Q: Which surface of the target does this nanobody cover, and how do we know? The target is a RusA family crossover junction endodeoxyribonuclease from Cyanophyceae.

Target sequence: MFPFEFTVFGSPISLQTNNRALLQSWKAKVRQTALSHLPTDAIPTREPVIVEIVYYYKIAPLDIDDIAKPILDALNLLVYIDKRQITDLIIRKRLLYPSSDREKISPAIALALTQNQPFIYVKVEISSYI

Starting nanobody: QVQLQESGGGLVQPGGSLRLSCAASGTIINIDYMGWYRQAPGKERELVASIRSNGNIYYAESVEGRFTISRDNVKNTLYLQMNSLKPEDTAMYYCRDVIWDSWGQGTQVTVSS

The two are predicted to dock like this:
């Protein structure tokens, strides 16, 4: 099942929000999307993992450090046992607008870009480092 | 938005049986994925059994053939039938709604001679 990749449409909710219901709904959406990409018999890995998150945004982006924790927590006991297994975290923000010089991107990102809506891309890999 | 309450734990001798129940209440719109997890002292919480709304069921290798998960969608109740219990099944057992990441408070299962 690794590398494990998925995209979630919508704008992430900041850890700093005072709207707890909105934050929980966002985390539920992340979990539901991840579940739809997991094999039905998948179990959370105990191995160290590398996680990449890329936020494709339109306007007034959130601080990238405020969006990571809710997403990582959403994957606890689903993809990995606990986010403490993460040895490397890569967080990026990218404008949603088409670029004239695009680098090679994963097929999942390319497909999501066709919708012209904000989204996140998440990738989890088994780490080669301890 | 979902509140979970486990019951049915207790002390049982090896080879015995217990039936755990998990009653779900609150604002429940779509419960797609529920599971039973357990945590023994000093160990990580582990998935024991899960059931999805499409009928797919998973069992951990250590309990397969001995434990049976089921759900009553009318009552919003999740069950775990535990047969042929062993001392290594001793743990706090938790019910979880995976989508909302809602957990019950747990019910203790103790298997000792």
């Amino acid at each position: 099942m690794f590398p494990f990749e998925f995209t979630v449409f919508g704008s992430p909710i900041s850890l700093q929000t005072n709207n707890r219901a909105l934050l929980q709904s966002w985390k539920a959406k992340v979990r539901q999307t991840a579940l739809s990409h997991l094999p039905t018999d998948a179990i959370p890995t105990r191995e160290p993992v590398i996680v990449e998150i890329v936020y494709y945004y339109k306007i007034a982006p959130l601080d990238i450090d405020d969006i990571a924790k809710p997403i990582l927590d959403a994957l606890n006991l689903l993809v990995y046992i606990d986010k403490r297994q993460i040895t490397d975290l890569i967080i990026r923000k990218r404008l949603l607008y088409p670029s004239s010089d695009r680098e090679k991107i994963s097929p999942a990102i390319a497909l999501a870009l066709t919708q012209n809506q904000p989204f996140i891309y998440v990738k989890v890999e088994i780490s080669s480092y301890i | 938005q979902v509140q979970l309450q486990e019951s049915g734990g207790g002390l049982v001798q090896p080879g015995g049986s217990l039936r755990l129940s998990c009653a779900a209440s609150g604002t429940i719109i779509n419960i797609d994925y529920m599971g039973w997890y357990r945590q023994a002292p000093g160990k990580e919480r582990e998935l024991v059994a899960s059931i999805r709304s499409n009928g797919n069921i998973y069992y951990a290798e250590s309990v397969e053939g001995r434990f049976t998960i089921s759900r009553d969608n009318v009552k919003n109740t999740l069950y775990l039938q535990m047969n042929s219990l062993k001392p290594e099944d001793t743990a706090m057992y938790y019910c979880r709604d995976v989508i909302w990441d809602s957990w019950g408070q747990g019910t203790q299962v103790t298997v000792s001679s």

A: It covers a helical face and the neighbouring loops. CDR3 lies along target Q24 to Q32 and reaches N76 and L77, CDR1 meets target L35, and CDR2 rests on target T40 and I43. The framework also contacts target R46 and L77. Numbering is sequential along each chain and follows no antibody scheme. Every structure and effect on binding here is computed, not measured.

Q: What does the first trial, Y58→G in the binder's CDR2, do?

A: Y58 rests against target I43. The replacement is predicted to strengthen binding and becomes the baseline, the best design so far, on which further replacements are made. Glycine has no steady target contact, and binder R96 now lies near the similarly charged target R31. Neither explains the gain, though the ring may have crowded this loop.

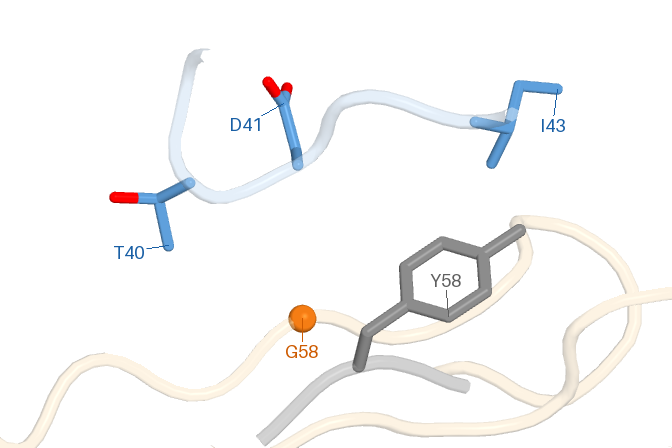
Y58→G beside target T40, D41 and I43, with the old side chain gray, the new one orange and target residues blue. Throughout, dashed lines are the polar contacts of just the one model drawn; a bond that most other predictions lack is treated as absent in the text.

Q: What about another glycine in CDR2, N56→G?

A: N56 lies against target T40. The calculation strongly disfavors the replacement, so the baseline stands. No reliable binding arrangement emerges. Perhaps this design needs the contact, or cannot afford more flexibility.

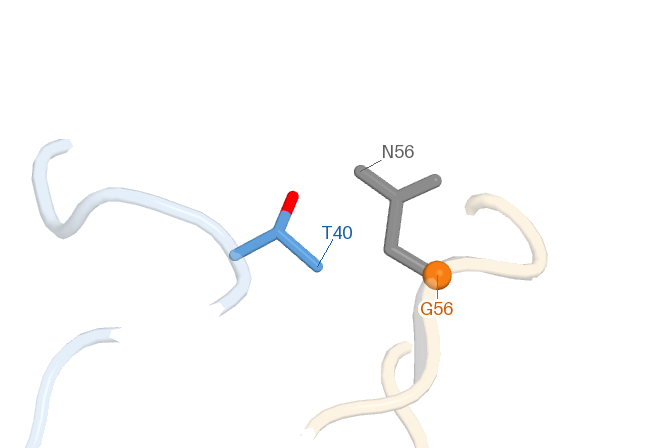
N56→G, overlaid on the baseline pose, near target T40.

Q: How does W100→H in CDR3 fare?

A: W100 covers S25 and A28 on the target helix. Predicted binding is about unchanged, and the baseline keeps tryptophan. Histidine only grazes target R31, but binder D32 gains a hydrogen bond to target Q32, while binder Y33 and L47 meet target L78 and I43, respectively. These contacts may offset the lost packing.

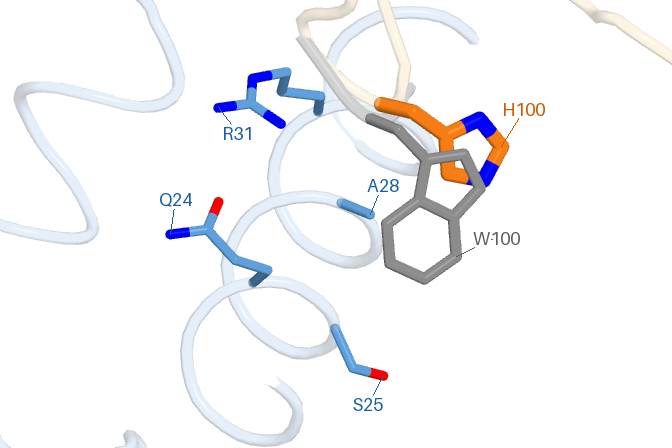
W100→H with target Q24, S25, A28 and R31.

Q: And R96→Y in the same loop?

A: R96 hydrogen-bonds to the backbone of target N76 and L77, while sitting near the positive target R31. Tyrosine is predicted to weaken binding greatly and is dropped. The model cannot place this variant with confidence. Arginine's long reach and hydrogen-bond donors probably outweigh any repulsion.

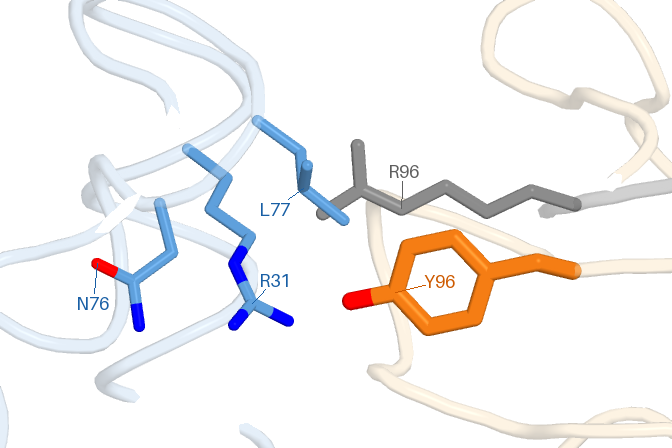
R96→Y with target R31, N76 and L77.

Q: What happens with D101→S, also in CDR3?

A: D101 lies against target R31 and forms a salt bridge with it. Serine is heavily disfavored by the calculation, so aspartate stays. There is no dependable complex to inspect, but a short, neutral side chain cannot supply that charge pairing, which likely anchors the loop.

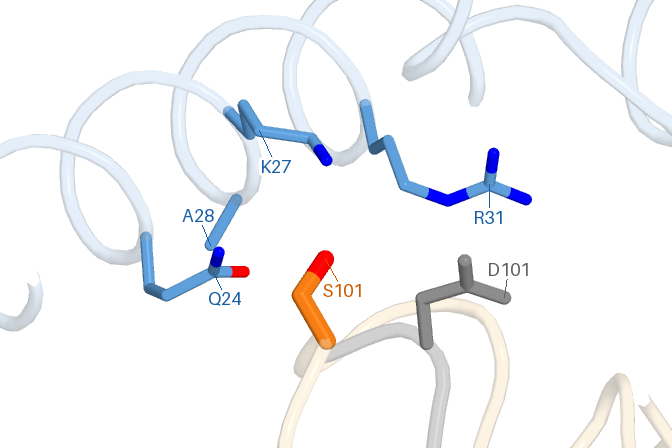
D101→S with target Q24, K27, A28 and R31.

Q: Back in CDR2, what does R52→T do?

A: R52 leans on target L35. The replacement is predicted to weaken binding sharply and is set aside. The variant's position is uncertain, and threonine may be too short to reach the target.

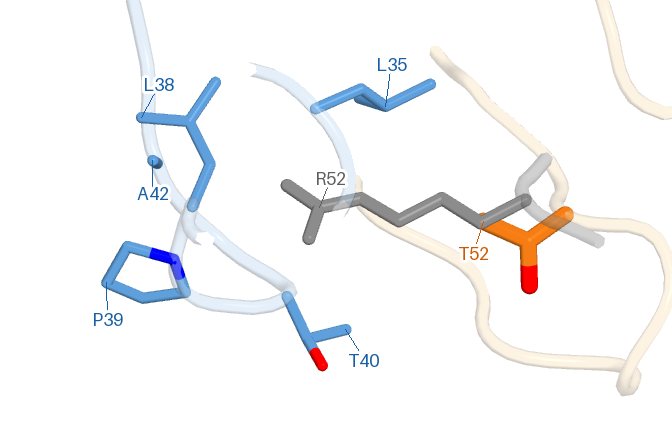
R52→T, overlaid on the baseline pose, near target L35, L38, P39 and T40.

Q: What about Y33→W in CDR1?

A: Y33 also sits against target L35. The calculation strongly disfavors tryptophan, leaving the baseline as it is. No convincing arrangement appears, possibly because the double ring is too bulky for the space.

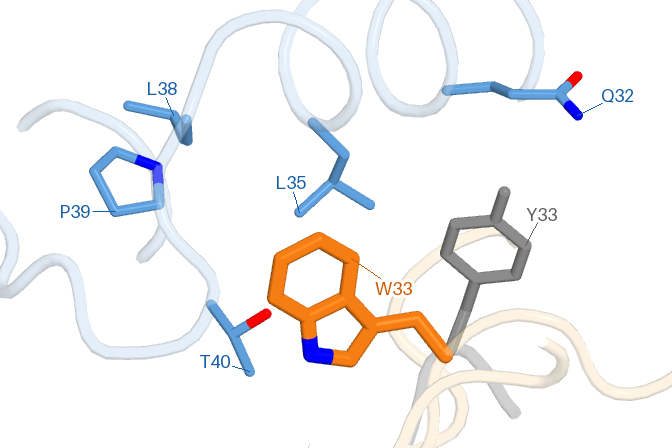
Y33→W with target Q32, L35, L38, P39 and T40.

Q: And its neighbour, D32→P?

A: In the baseline, D32 has no lasting contact with the target. Proline is favored by the calculation and is carried forward alongside G58. It only brushes target L35, but binder R52 gains a hydrogen bond to that residue's backbone, and binder V98 settles against target L78. Proline restricts the backbone, so it may hold CDR1 in a shape that helps nearby residues engage.

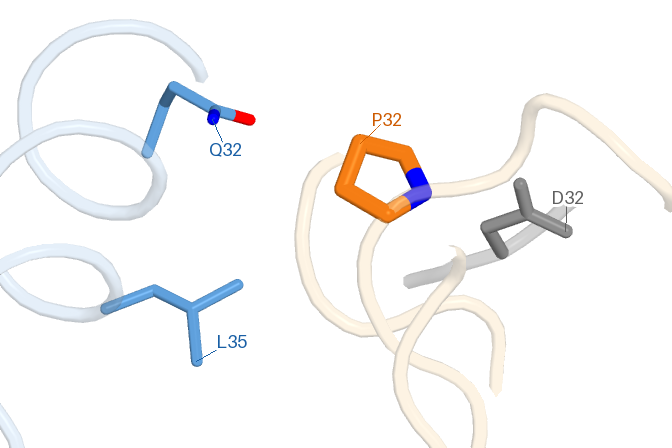
D32→P beside target Q32 and L35.

Q: What if that position changes again, with P32→Y?

A: P32 makes only glancing contact with target L35. Tyrosine is predicted to weaken binding greatly, so proline remains. The variant has no trustworthy placement. This suggests that loop shape matters more here than a large contact surface.

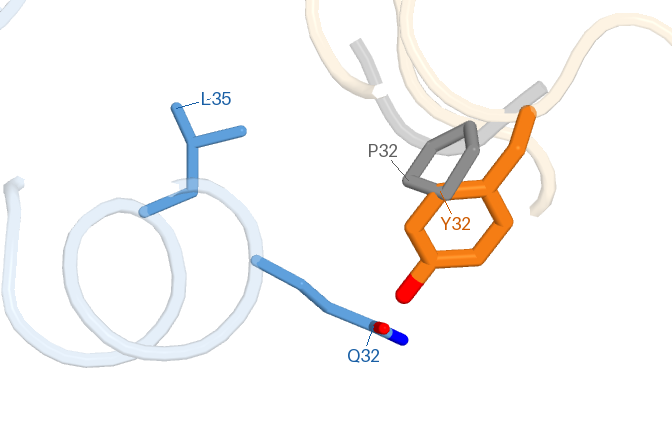
P32→Y beside target Q32 and L35.

Q: What does a charge reversal in CDR3, R96→E, do?

A: R96 still bonds to the backbone of target N76 and L77, close to target R31. Glutamate is strongly disfavored by the calculation and is not kept. No reliable complex is found. Although glutamate could attract target R31, it cannot donate hydrogen bonds to backbone carbonyls, so, like tyrosine, it probably fails to replace arginine's bonds.

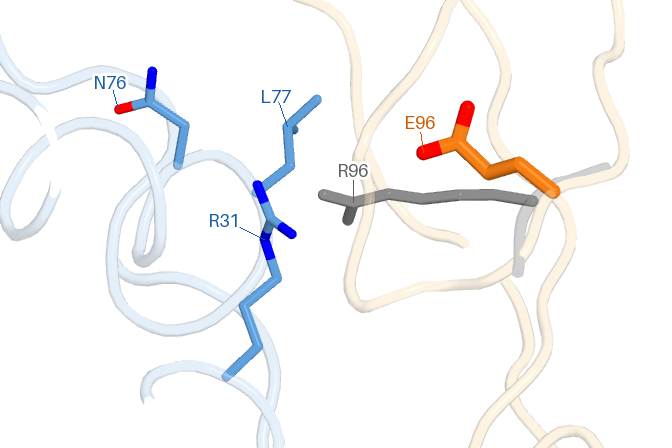
R96→E, overlaid on the baseline pose, near target R31, N76 and L77.

Q: How does N56→G fare on the present baseline?

A: N56 again rests on target T40. This time the replacement is predicted to strengthen binding, and it joins the baseline. Glycine just skims target T40, binder E44 loses a salt bridge to target R84, and binder V98 loses its packing against target L78. These losses do not explain the gain. The two N56→G trials differ only in binder P32, so proline may steady the binder enough to accommodate a nearby glycine.

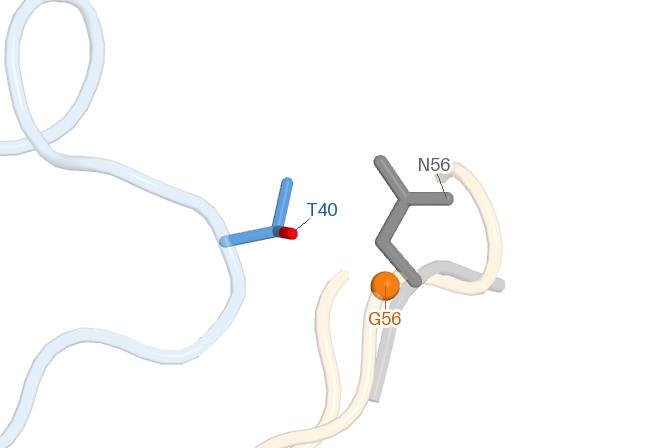
N56→G beside target T40.

Q: What about R52→N?

A: R52 now hydrogen-bonds to the backbone of target L35, L38 and P39, and lies against target L35 and T40. Asparagine is predicted to weaken binding severely, and the baseline holds. The model finds no settled position for the variant. Asparagine can donate hydrogen bonds, but probably cannot reach these partners.

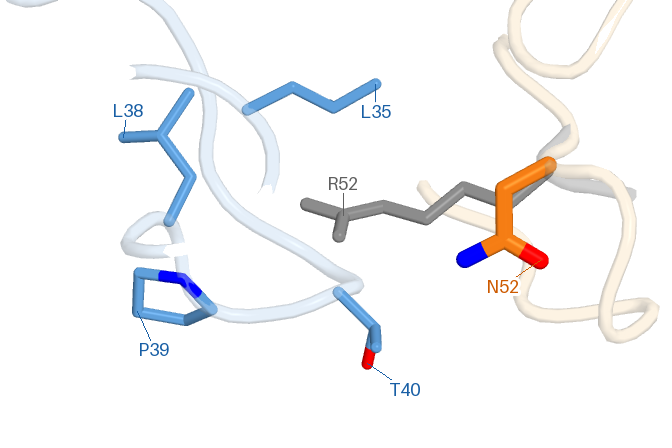
R52→N, overlaid on the baseline pose, near target L35, L38, P39 and T40.

Q: And R52→K?

A: Arginine starts with the same bonds to target L35, L38 and P39. The calculation disfavors lysine, though less severely than asparagine, so arginine stays. Lysine retains contact with target L35 and bonds to the backbone of target T40, but loses the original hydrogen bonds. Its length and charge seem to help, without matching arginine's broad, branched tip.

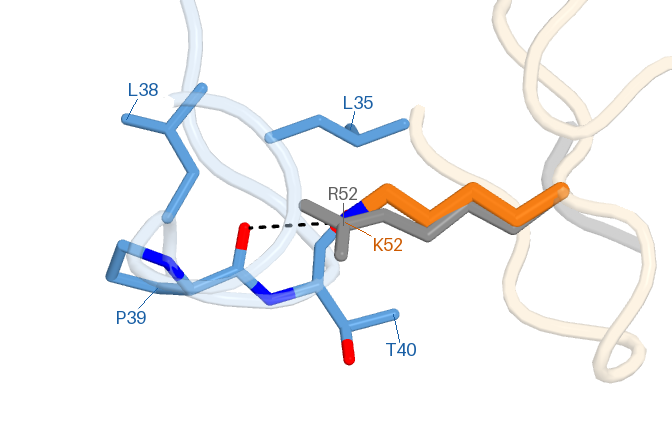
R52→K with target L35, L38, P39 and T40.

Q: In CDR1, what does Y33→L do?

A: Y33 still rests against target L35. Leucine is predicted to strengthen binding and enters the baseline. It touches the same residue, so the contacts alone give no reason. Given the tryptophan result, a smaller hydrophobic side chain probably fits this spot more comfortably.

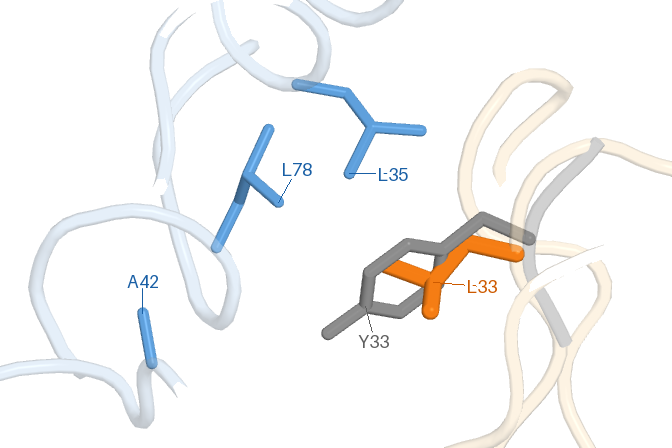
Y33→L with target L35, A42 and L78.

Q: How does V98→D in CDR3 turn out?

A: V98 lightly touches target R31 and L78. The calculation heavily disfavors aspartate, and valine is retained. No dependable arrangement results. Despite the nearby positive charge, moving a carboxylate out of water and next to a leucine may be too costly.

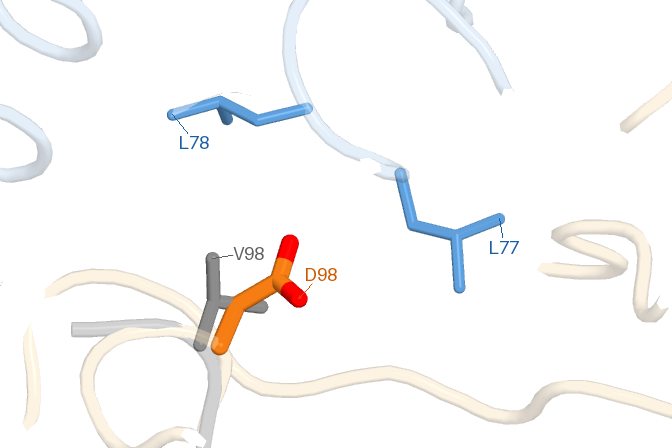
V98→D, overlaid on the baseline pose, near target L77 and L78.

Q: What about G58→F in CDR2?

A: G58 just grazes target D41. Phenylalanine is predicted to weaken binding, so glycine stays. The ring lies against target D41 and I43, but in the framework, binder R45 loses contact with target L77, and binder L47 with target I43 and P44. A ring here, like the original tyrosine, may prop the framework away from the target.

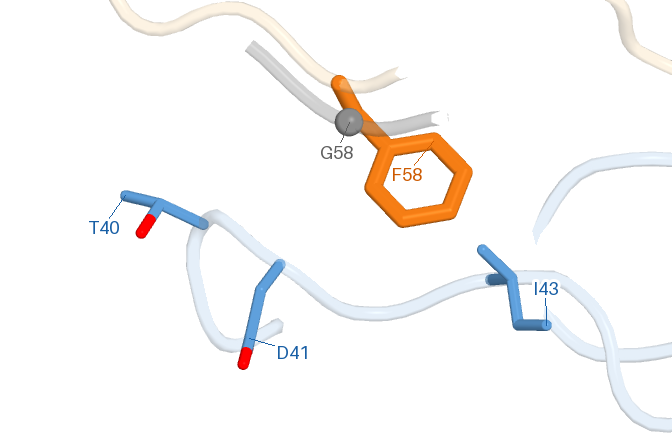
G58→F with target T40, D41 and I43.

Q: And R52→T on the present baseline?

A: R52 holds the backbone of target L35, L38 and P39, and rests on target L35 and T40. Threonine is again strongly disfavored by the calculation and is discarded. It makes no steady target contact, which supports the idea that this position needs reach.

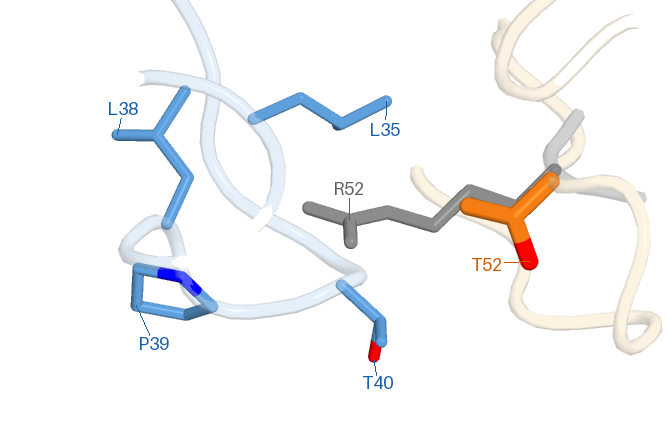
R52→T with target L35, L38, P39 and T40.

Q: Which design comes out best overall?

A: The one carrying Y58→G, D32→P, N56→G and Y33→L, which together are predicted to strengthen binding greatly over the start. Its interface is modelled with confidence.

Final nanobody: QVQLQESGGGLVQPGGSLRLSCAASGTIINIPLMGWYRQAPGKERELVASIRSNGGIGYAESVEGRFTISRDNVKNTLYLQMNSLKPEDTAMYYCRDVIWDSWGQGTQVTVSS

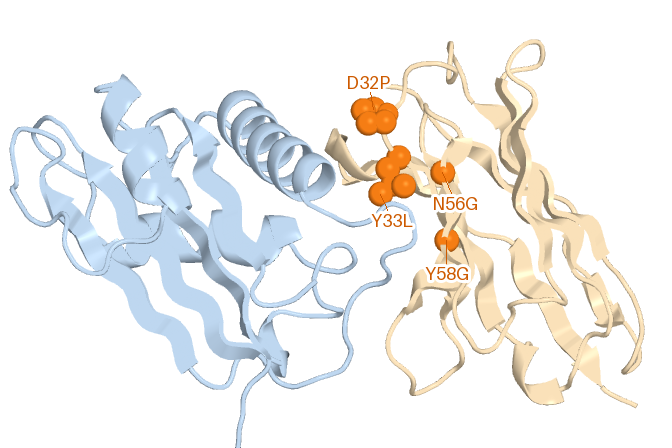
The whole final complex, with the target pale blue, the binder pale orange and side chains that differ from the start as orange spheres.

Q: So what does this target want from a binder?

A: The predictions favor arginines that reach the target's backbone: binder R52 for target L35, L38 and P39, and binder R96 for target L77. They also favor an acidic binder D101 opposite target R31. Binder I99 and W100 cover the helix, though histidine does about as well at 100. Framework residues, never varied, complete the modelled interface: Y37, R45 and W103 surround target L77, L47 meets target I43 and P44, and E44 and E46 pair with target R84 and R46, respectively.

Around these contacts, the predictions favor compact binder residues: proline at 32, leucine at 33, valine at 98, glycine at 58 and, once P32 is present, glycine at 56. They disfavor aromatic bulk at 32, 33 and 58, a negative charge at 98, and giving up R52, R96 or D101.